The target was S-adenosylmethionine decarboxylase proenzyme from Candidatus Daviesbacteria.

Target sequence: MAAGRFHLIIDIRSIKKEILTDEQRLSNFLVSLPPIIDMSILAGPVIAQGIPENPGLSGFVIIDYSHISVHTFTEHGQAQIDIFSCKDFDQEKAIAATLDYCQVTRDKAVTQVVGWK

Starting minibinder sequence: QSLEEQLYEMADMVYRVLGEDNPKEGMRAVRKAFRTLLRQIKTPAERREFRRVSAKVLREMRKRFKRAARKRKAQ

A model of the two together, with the target as the first chain:
């Protein structure tokens, strides 16, 4: 039997620039999201600034069942959150936390569940 | 941003996402997030200050989560 694969991608638009550039806020989000979905952090968060040609923040955390990544795109008012896990998790809680981080309403988010098998 | 502000910001987000529907889960999540932060602090003086401030925030959050649980039960 193959390990479970549960993969949620969240694309958010219309985000204020001050949120997209706030490194401490991104760190706080990456520390808080795993326990919200009943996961534990094994390593990170690691946060890096983007290059001038693609400005924004990138954050990454290793969780007990895989990882969470965030990329912000300051010139486009956008962010992408990627949650990959071999354990199922509450997608609605993950989306709600992400909308709270981005301070936008649900209509600003497009979600995709990527299946395995 | 002060330590207390950081911890309240994180706890407030957990409360907004989990509070009324999942108050016990919410309290566990706040404690777990704070434990993760504490694990990253090496200096004994900073760890003592972190424990002091986090205990204060946790006491306040316990009250908020208890209130949420009572409201949910009344429904």
């Amino acid at each position: 039997m193959a390990a479970g694969r549960f993969h949620l991608i969240i694309d958010i638009r219309s985000i204020k620039k001050e949120i997209l550039t706030d490194e401490q806020r991104l760190s706080n989000f990456l520390v808080s999201l795993p326990p919200i979905i009943d996961m534990s952090i094994l390593a990170g968060p690691v946060i890096a600034q983007g290059i001038p040609e693609n400005p924004g923040l990138s954050g990454f955390v290793i969780i007990d069942y895989s990882h969470i990544s965030v990329h912000t795109f300051t010139e486009h008012g956008q962010a992408q959150i990627d949650i990959f896990s071999c354990k199922d998790f509450d997608q609605e809680k993950a989306i709600a936390a992400t909308l709270d981080y981005c301070q936008v309403t649900r209509d600003k988010a497009v979600t995709q569940v990527v299946g395995w098998k | 941003q002060s330590l207390e502000e950081q911890l309240y910001e994180m706890a407030d987000m957990v409360y907004r996402v989990l509070g009324e529907d999942n108050p016990k889960e919410g309290m566990r999540a706040v404690r777990k997030a704070f434990r993760t932060l504490l694990r990253q602090i090496k200096t004994p003086a900073e760890r003592r200050e972190f424990r002091r401030v986090s205990a204060k925030v946790l006491r306040e959050m316990r009250k908020r989560f208890k209130r949420a649980a009572r409201k949910r039960k009344a429904q």

All structures and binding effects here were computed, not measured, and may be mistaken.

## Variant 1

Engineered into the starting binder, glutamate in place of Asn22, glutamate in place of Lys24 and arginine in place of Lys32 tightened predicted binding. Glu22 took over the salt bridge to target Lys93 from binder Glu25, despite lying near the like-charged target Asp90. Arg32 kept lysine's hydrogen bonds to target Met39 and Ser40 and added a salt bridge to Asp38. Position 24 made no steady contact either way. No single mutation could be credited, and all three entered the baseline, the best design so far.

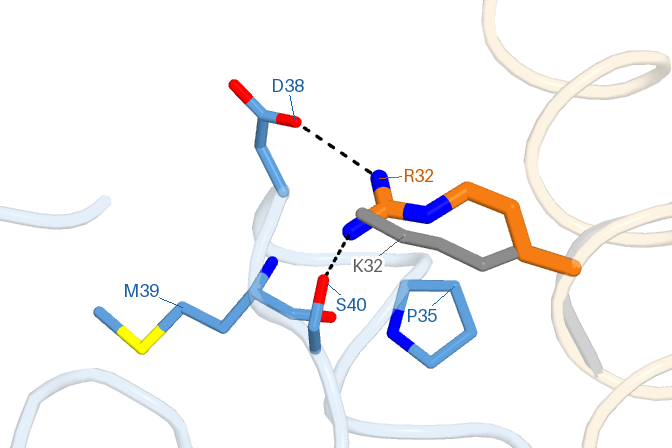
Arginine in place of Lys32 near target Pro35, Asp38, Met39 and Ser40, with the old side chain gray, the new one orange and target residues blue. Dashes in these pictures mark polar contacts in a single prediction; the text counts only contacts that most of the models share.

## Variant 2

With tyrosine in place of Val17, glutamate in place of Leu18 and tyrosine in place of Leu37, the predicted hold on the target was far looser than the baseline's, which was kept. No reliable bound structure emerged. The old side chains had rested on target Ala96, Ala97, Ile36, Lys93 and Val31, a mostly nonpolar surface that may not tolerate added bulk or charge.

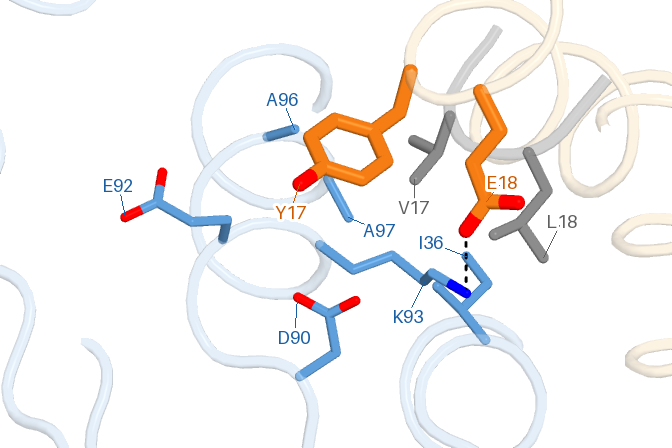
Tyrosine in place of Val17 and glutamate in place of Leu18, near target Ile36, Lys93, Ala96 and Ala97.

## Variant 3

The binder with isoleucine in place of Met10 was a stronger predicted hit and became the baseline. Ile10, in the first helix, kept methionine's contacts with target Asn28 and Val31 and added Ser32. Binder Gln1 also engaged target Gln24 and Asn28, although binder Met13 and Thr36 each lost a contact. The compact, branched side chain may have seated the helix better.

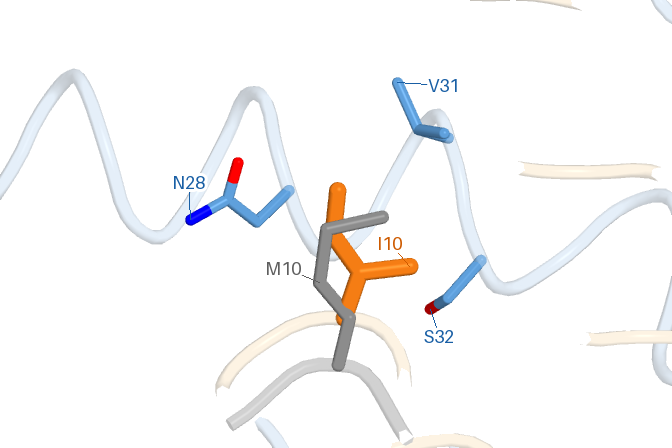
Isoleucine in place of Met10, near target Asn28, Val31 and Ser32.

## Variant 4

Introducing lysine in place of Glu9, phenylalanine in place of Ile10 and lysine in place of Glu22 greatly loosened predicted binding, leaving no dependable pose and the baseline unchanged. The glutamates had paired with target Arg25 and Lys93, so lysines probably turned attraction into repulsion. Phenylalanine may also have been too large.

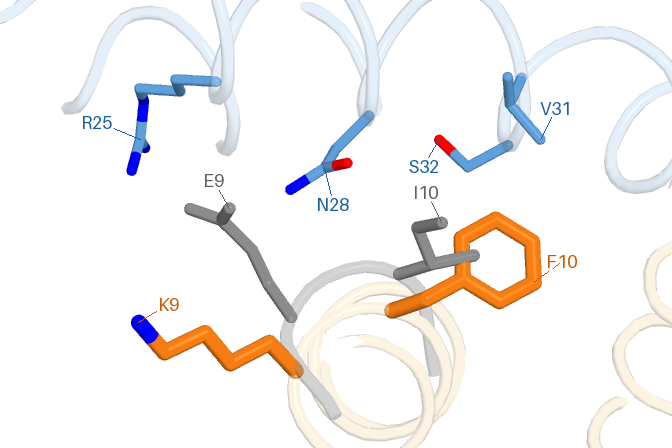
Phenylalanine in place of Ile10 and lysine in place of Glu9, near target Arg25, Asn28, Val31 and Ser32.

## Variant 5

Given leucine in place of Ile10, serine in place of Ala29 and glutamate in place of Gln40, the binder's modelled hold was much looser, and the variant was dropped. Leu10 touched the same residues as isoleucine, and Ser29 added a hydrogen bond to the backbone of target Pro35. However, Glu40 lost glutamine's bond to the backbone of target Gly44, plausibly because a carboxylate cannot donate one. Binder Gln1 and Gln6 also released target Asn28.

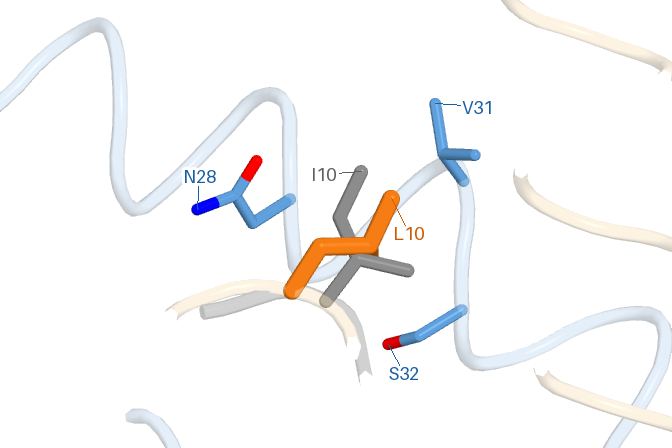
Leucine in place of Ile10, near target Asn28, Val31 and Ser32.

## Variant 6

The binder with leucine in place of Gln6, isoleucine in place of Val17 and aspartate in place of Glu22 was a far weaker predicted hit and was set aside. Ile17 and Asp22 kept their predecessors' partners. Leu6 lay against target Gln24 but could not hydrogen-bond to Asn28, and binder Gln1 lost both residues. Disruption around target Asn28 was one possible cause.

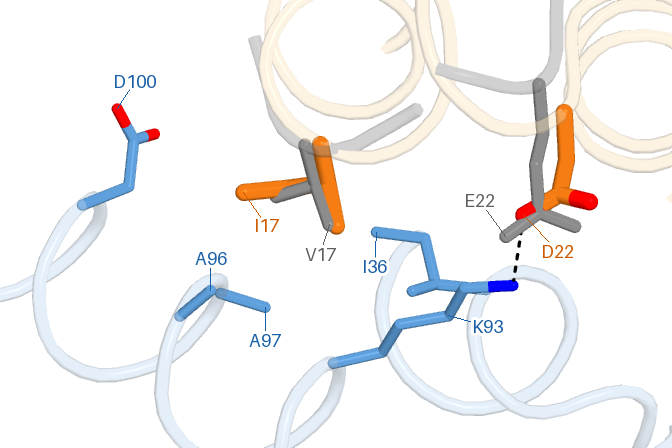
Isoleucine in place of Val17 and aspartate in place of Glu22, near target Ile36, Lys93, Ala96 and Ala97.

## Variant 7

Built into the baseline, asparagine in place of Gln1, asparagine in place of Glu9 and tyrosine in place of Arg16 loosened predicted binding and were not retained. Asn1 had no steady partner, and Asn9 only grazed target Asn28, losing the salt bridge to Arg25. Tyr16 still touched target Asp100 but lacked the charge to pair with it. Lost reach and charge probably both mattered.

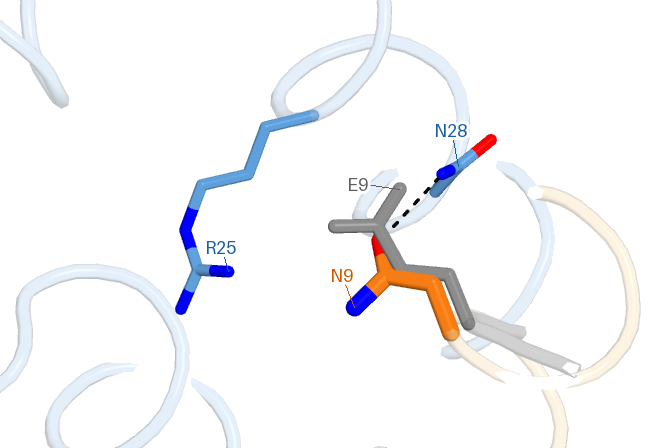
Asparagine in place of Glu9, near target Arg25 and Asn28.

## Variant 8

Judged against the baseline, lysine in place of Arg32 left the predicted hold about the same, so arginine stayed. Lys32 kept only the contact with target Pro35, losing the salt bridge to Asp38 and the hydrogen bonds to Met39 and Ser40. Those bonds apparently contributed little, perhaps because water competes well for them.

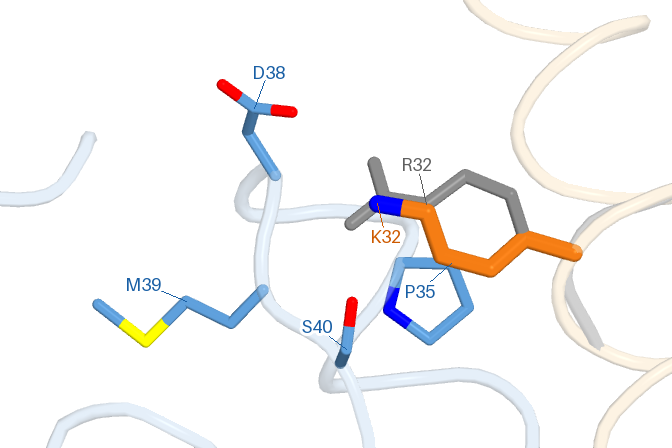
Lysine in place of Arg32, near target Pro35, Asp38, Met39 and Ser40.

## Variant 9

The binder with leucine in place of Gln1, asparagine in place of Ile10 and lysine in place of Ala33 was a much weaker predicted hit and went no further. Its position on the target was uncertain. Leucine could not replace Gln1's hydrogen bond to target Asn28, and asparagine made a nonpolar contact polar. Lysine may have crowded target Val31 and Pro35, which alanine had just brushed.

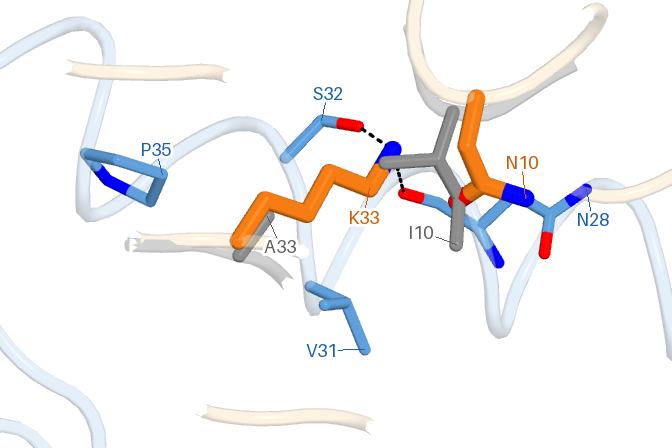
Lysine in place of Ala33 and asparagine in place of Ile10, near target Asn28, Val31, Ser32 and Pro35.

## Variant 10

Engineered into the baseline, aspartate in place of Thr43 preserved predicted binding and was not adopted. Neither side chain at this loop position steadily touched the target, which probably explained why the added charge mattered little.

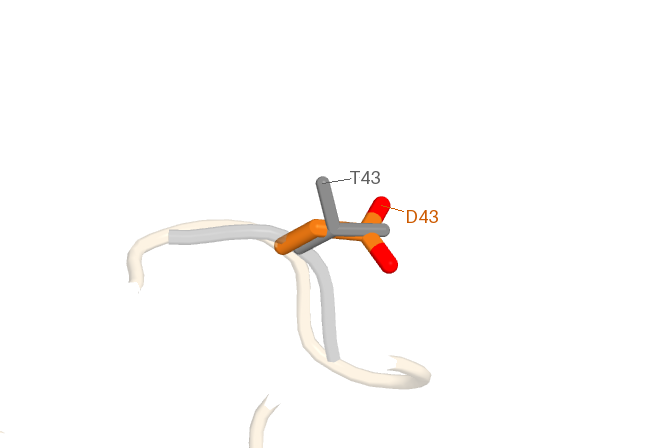
Aspartate in place of Thr43, with no target residue close enough to draw.

## Variant 11

With aspartate in place of Glu9, aspartate in place of Leu18 and leucine in place of Glu22, the computed hold was far looser, and the baseline stood. The complex could not be modelled with confidence. Asp9 may have been too short to reach target Arg25, Asp18 put charge where leucine had met target Ile36, and Leu22 could not form a salt bridge with target Lys93.

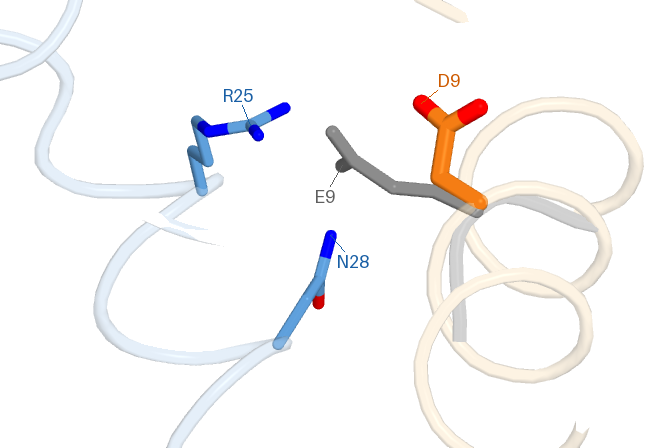
Aspartate in place of Glu9, overlaid on the baseline pose near target Arg25 and Asn28.

## Variant 12

The binder with lysine in place of Arg16 was a comparable predicted hit, and the baseline kept arginine. Lys16 maintained the salt bridge to target Asp100 and avoided arginine's close approach to the positive target Arg25, while binder Leu18 slipped off target Ile36. Either positive side chain seemed adequate.

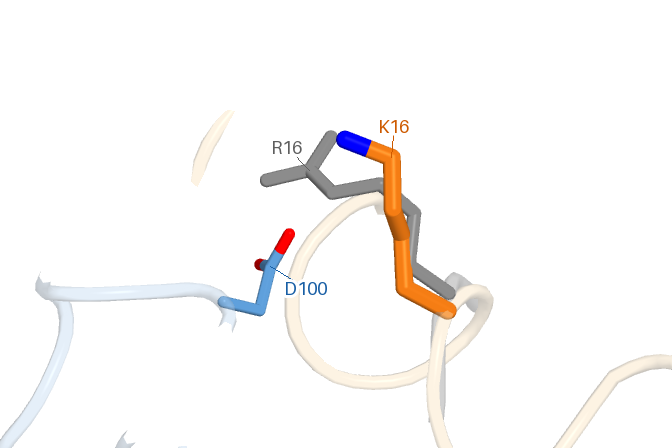
Lysine in place of Arg16, near target Asp100.

## Variant 13

Together, threonine in place of Gln6, isoleucine in place of Met13 and phenylalanine in place of Val17 sharply loosened predicted binding and were discarded. Thr6 lost the hydrogen bond to target Asn28, and Ile13 no longer reached target Arg25 or Phe29. Phe17 extended to target Asp100, but binder Glu9 lost its salt bridge. The altered side-chain sizes may have shifted the first helix.

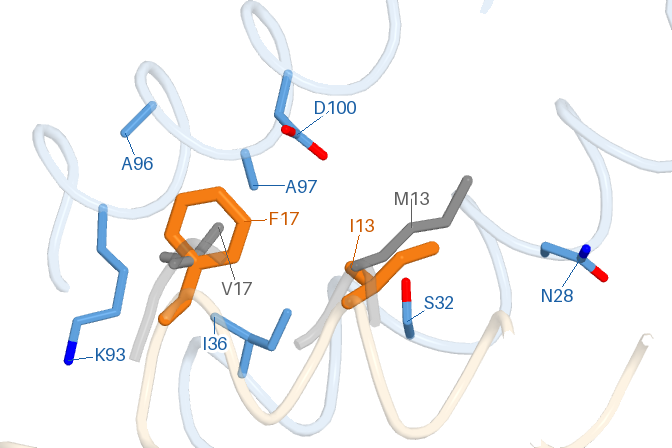
Phenylalanine in place of Val17 and isoleucine in place of Met13, near target Asn28, Ser32, Ile36, Ala96, Ala97 and Asp100.

## Variant 14

Carrying methionine in place of Leu18, aspartate in place of Leu37 and arginine in place of Gln40, the variant had a looser predicted hold and did not replace the baseline. Met18 kept target Ile36 but lost Lys93. Asp37 set a charge against the nonpolar target Val31, probably a poor match. Arg40 traded the hydrogen bond to target Gly44 for contact with Pro45, and binder Ile10 lost target Val31.

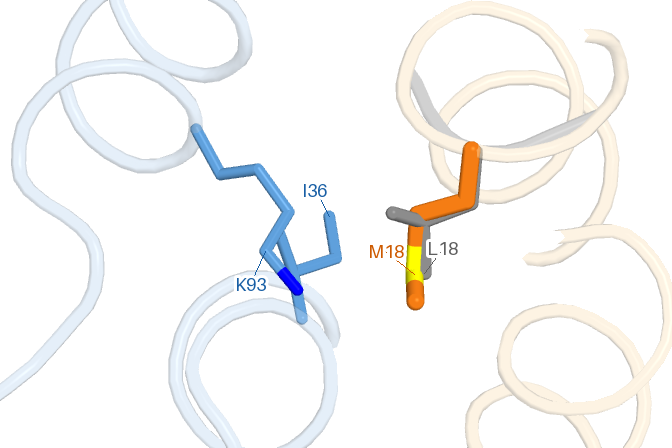
Methionine in place of Leu18, near target Ile36 and Lys93.

## Variant 15

The binder with leucine in place of Ile10 alone was a weaker predicted hit, so isoleucine stayed. Leucine still touched target Asn28, Val31 and Ser32, but binder Gln1 and Gln6 lost their hydrogen bonds to Asn28, as in variant 5. Branching farther from the backbone may have displaced the start of the helix. The larger drop in variant 5 suggested a further cost from its other mutations.

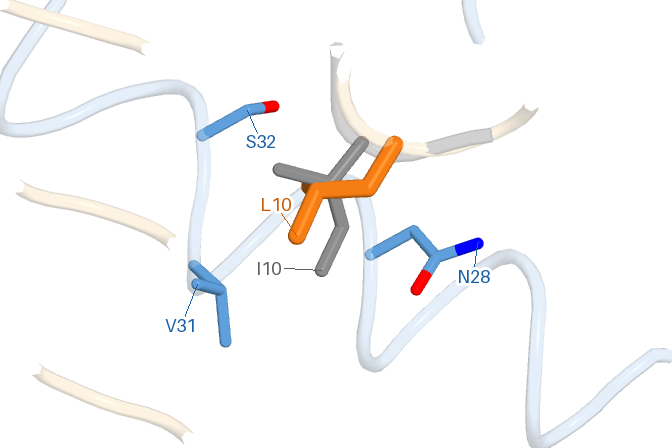
Leucine in place of Ile10, beside target Asn28, Val31 and Ser32.

## Variant 16

Placed in the baseline, asparagine in place of Arg32 preserved predicted binding and was not carried forward. Asn32 only skimmed target Pro35 and made none of arginine's polar bonds. As with lysine, this implied that the position's many contacts were largely dispensable.

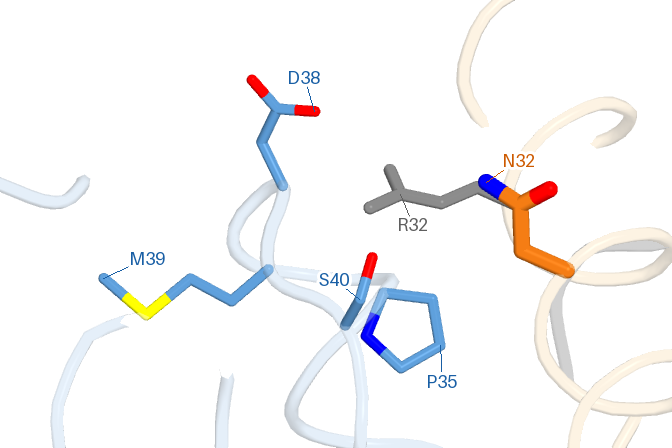
Asparagine in place of Arg32, near target Pro35, Asp38, Met39 and Ser40.

## Variant 17

With asparagine in place of Met13, methionine in place of Ala29 and phenylalanine in place of Ala33, the expected hold was far looser than that of the baseline, which remained. No trustworthy pose was found. Short, polar asparagine probably could not span target Arg25, Asn28, Phe29 and Ser32 as methionine had, and the larger replacements may have collided with target Pro35.

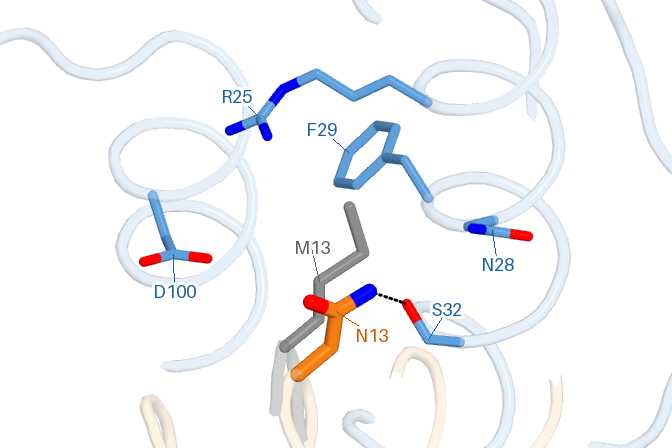
Asparagine in place of Met13, near target Arg25, Asn28, Phe29, Ser32 and Asp100.

## Variant 18

The binder with aspartate in place of Ile10, valine in place of Met13 and phenylalanine in place of Ala33 was a far weaker predicted hit and was not kept. It had no well-defined placement. Burying charge beside target Val31, shortening the reach toward Phe29 and crowding Pro35 were all plausible causes.

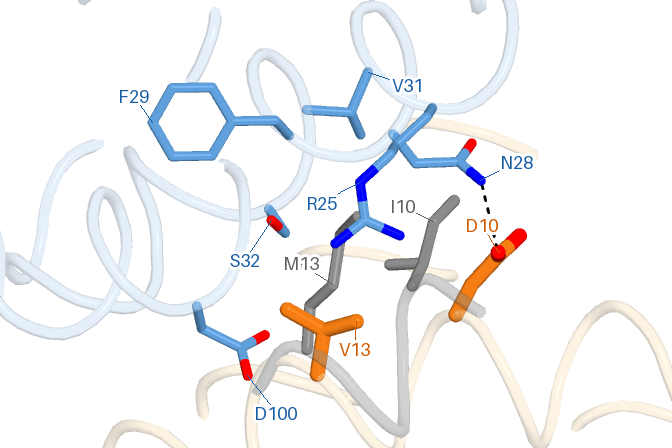
Valine in place of Met13 and aspartate in place of Ile10, near target Asn28, Phe29, Val31 and Ser32.

## Variant 19

Added to the baseline, histidine in place of Ile10, tyrosine in place of Ala29 and isoleucine in place of Thr36 greatly loosened predicted binding and were rejected. Without a credible pose, the cause stayed uncertain. The rings may have fitted poorly against target Val31 and Pro35, and nothing isolated the change at Thr36, which had touched target Ile41.

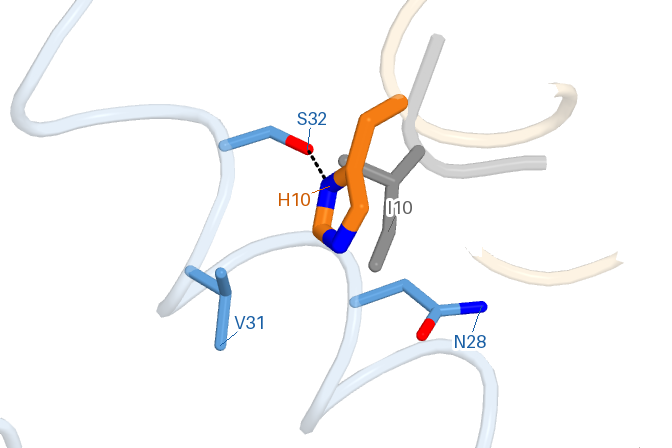
Histidine in place of Ile10, near target Asn28, Val31 and Ser32.

## The resulting design

Variant 3 was the best overall, with a confidently modelled interface and far stronger predicted binding than the start. It carried Ile10, Glu22, Glu24 and Arg32.

Final sequence: QSLEEQLYEIADMVYRVLGEDEPEEGMRAVRRAFRTLLRQIKTPAERREFRRVSAKVLREMRKRFKRAARKRKAQ

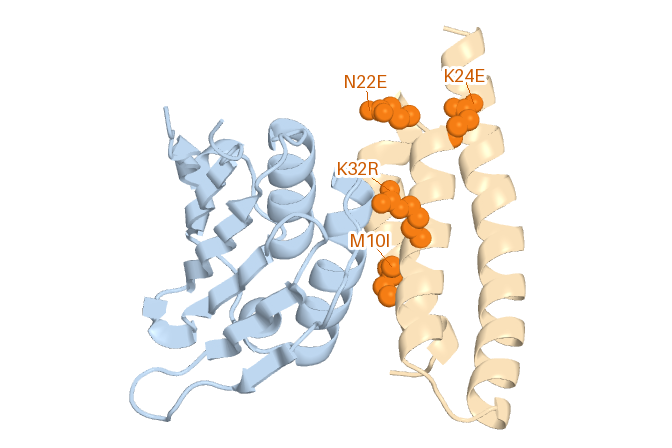
The whole final complex, with the target pale blue, the binder pale orange and side chains that differ from the start as orange spheres.

## What the target wants

The predictions favored a closely fitted first helix. The clearest evidence was at binder position 10, where isoleucine outperformed methionine and leucine against target Asn28, Val31 and Ser32. Support elsewhere came mostly from combined mutations. It favored the long Met13 reaching target Phe29, the nonpolar Val17 and Leu18 over target Ile36, and Leu37 on target Val31, with small alanines at 29 and 33 beside target Pro35.

Around this core, the predictions favored binder Gln1 and Gln6 hydrogen-bonding to target Asn28, and Gln40 to the backbone of target Gly44. Binder Glu9 and Glu22 suited target Arg25 and Lys93, while arginine or lysine at 16 suited target Asp100. Positions 32 and 43 tolerated the replacements tried. The changes to avoid, by these predictions, were charged or polar groups in the nonpolar core, bulky side chains at 10, 17, 29 or 33, and removal or reversal of the charges at 9 and 22.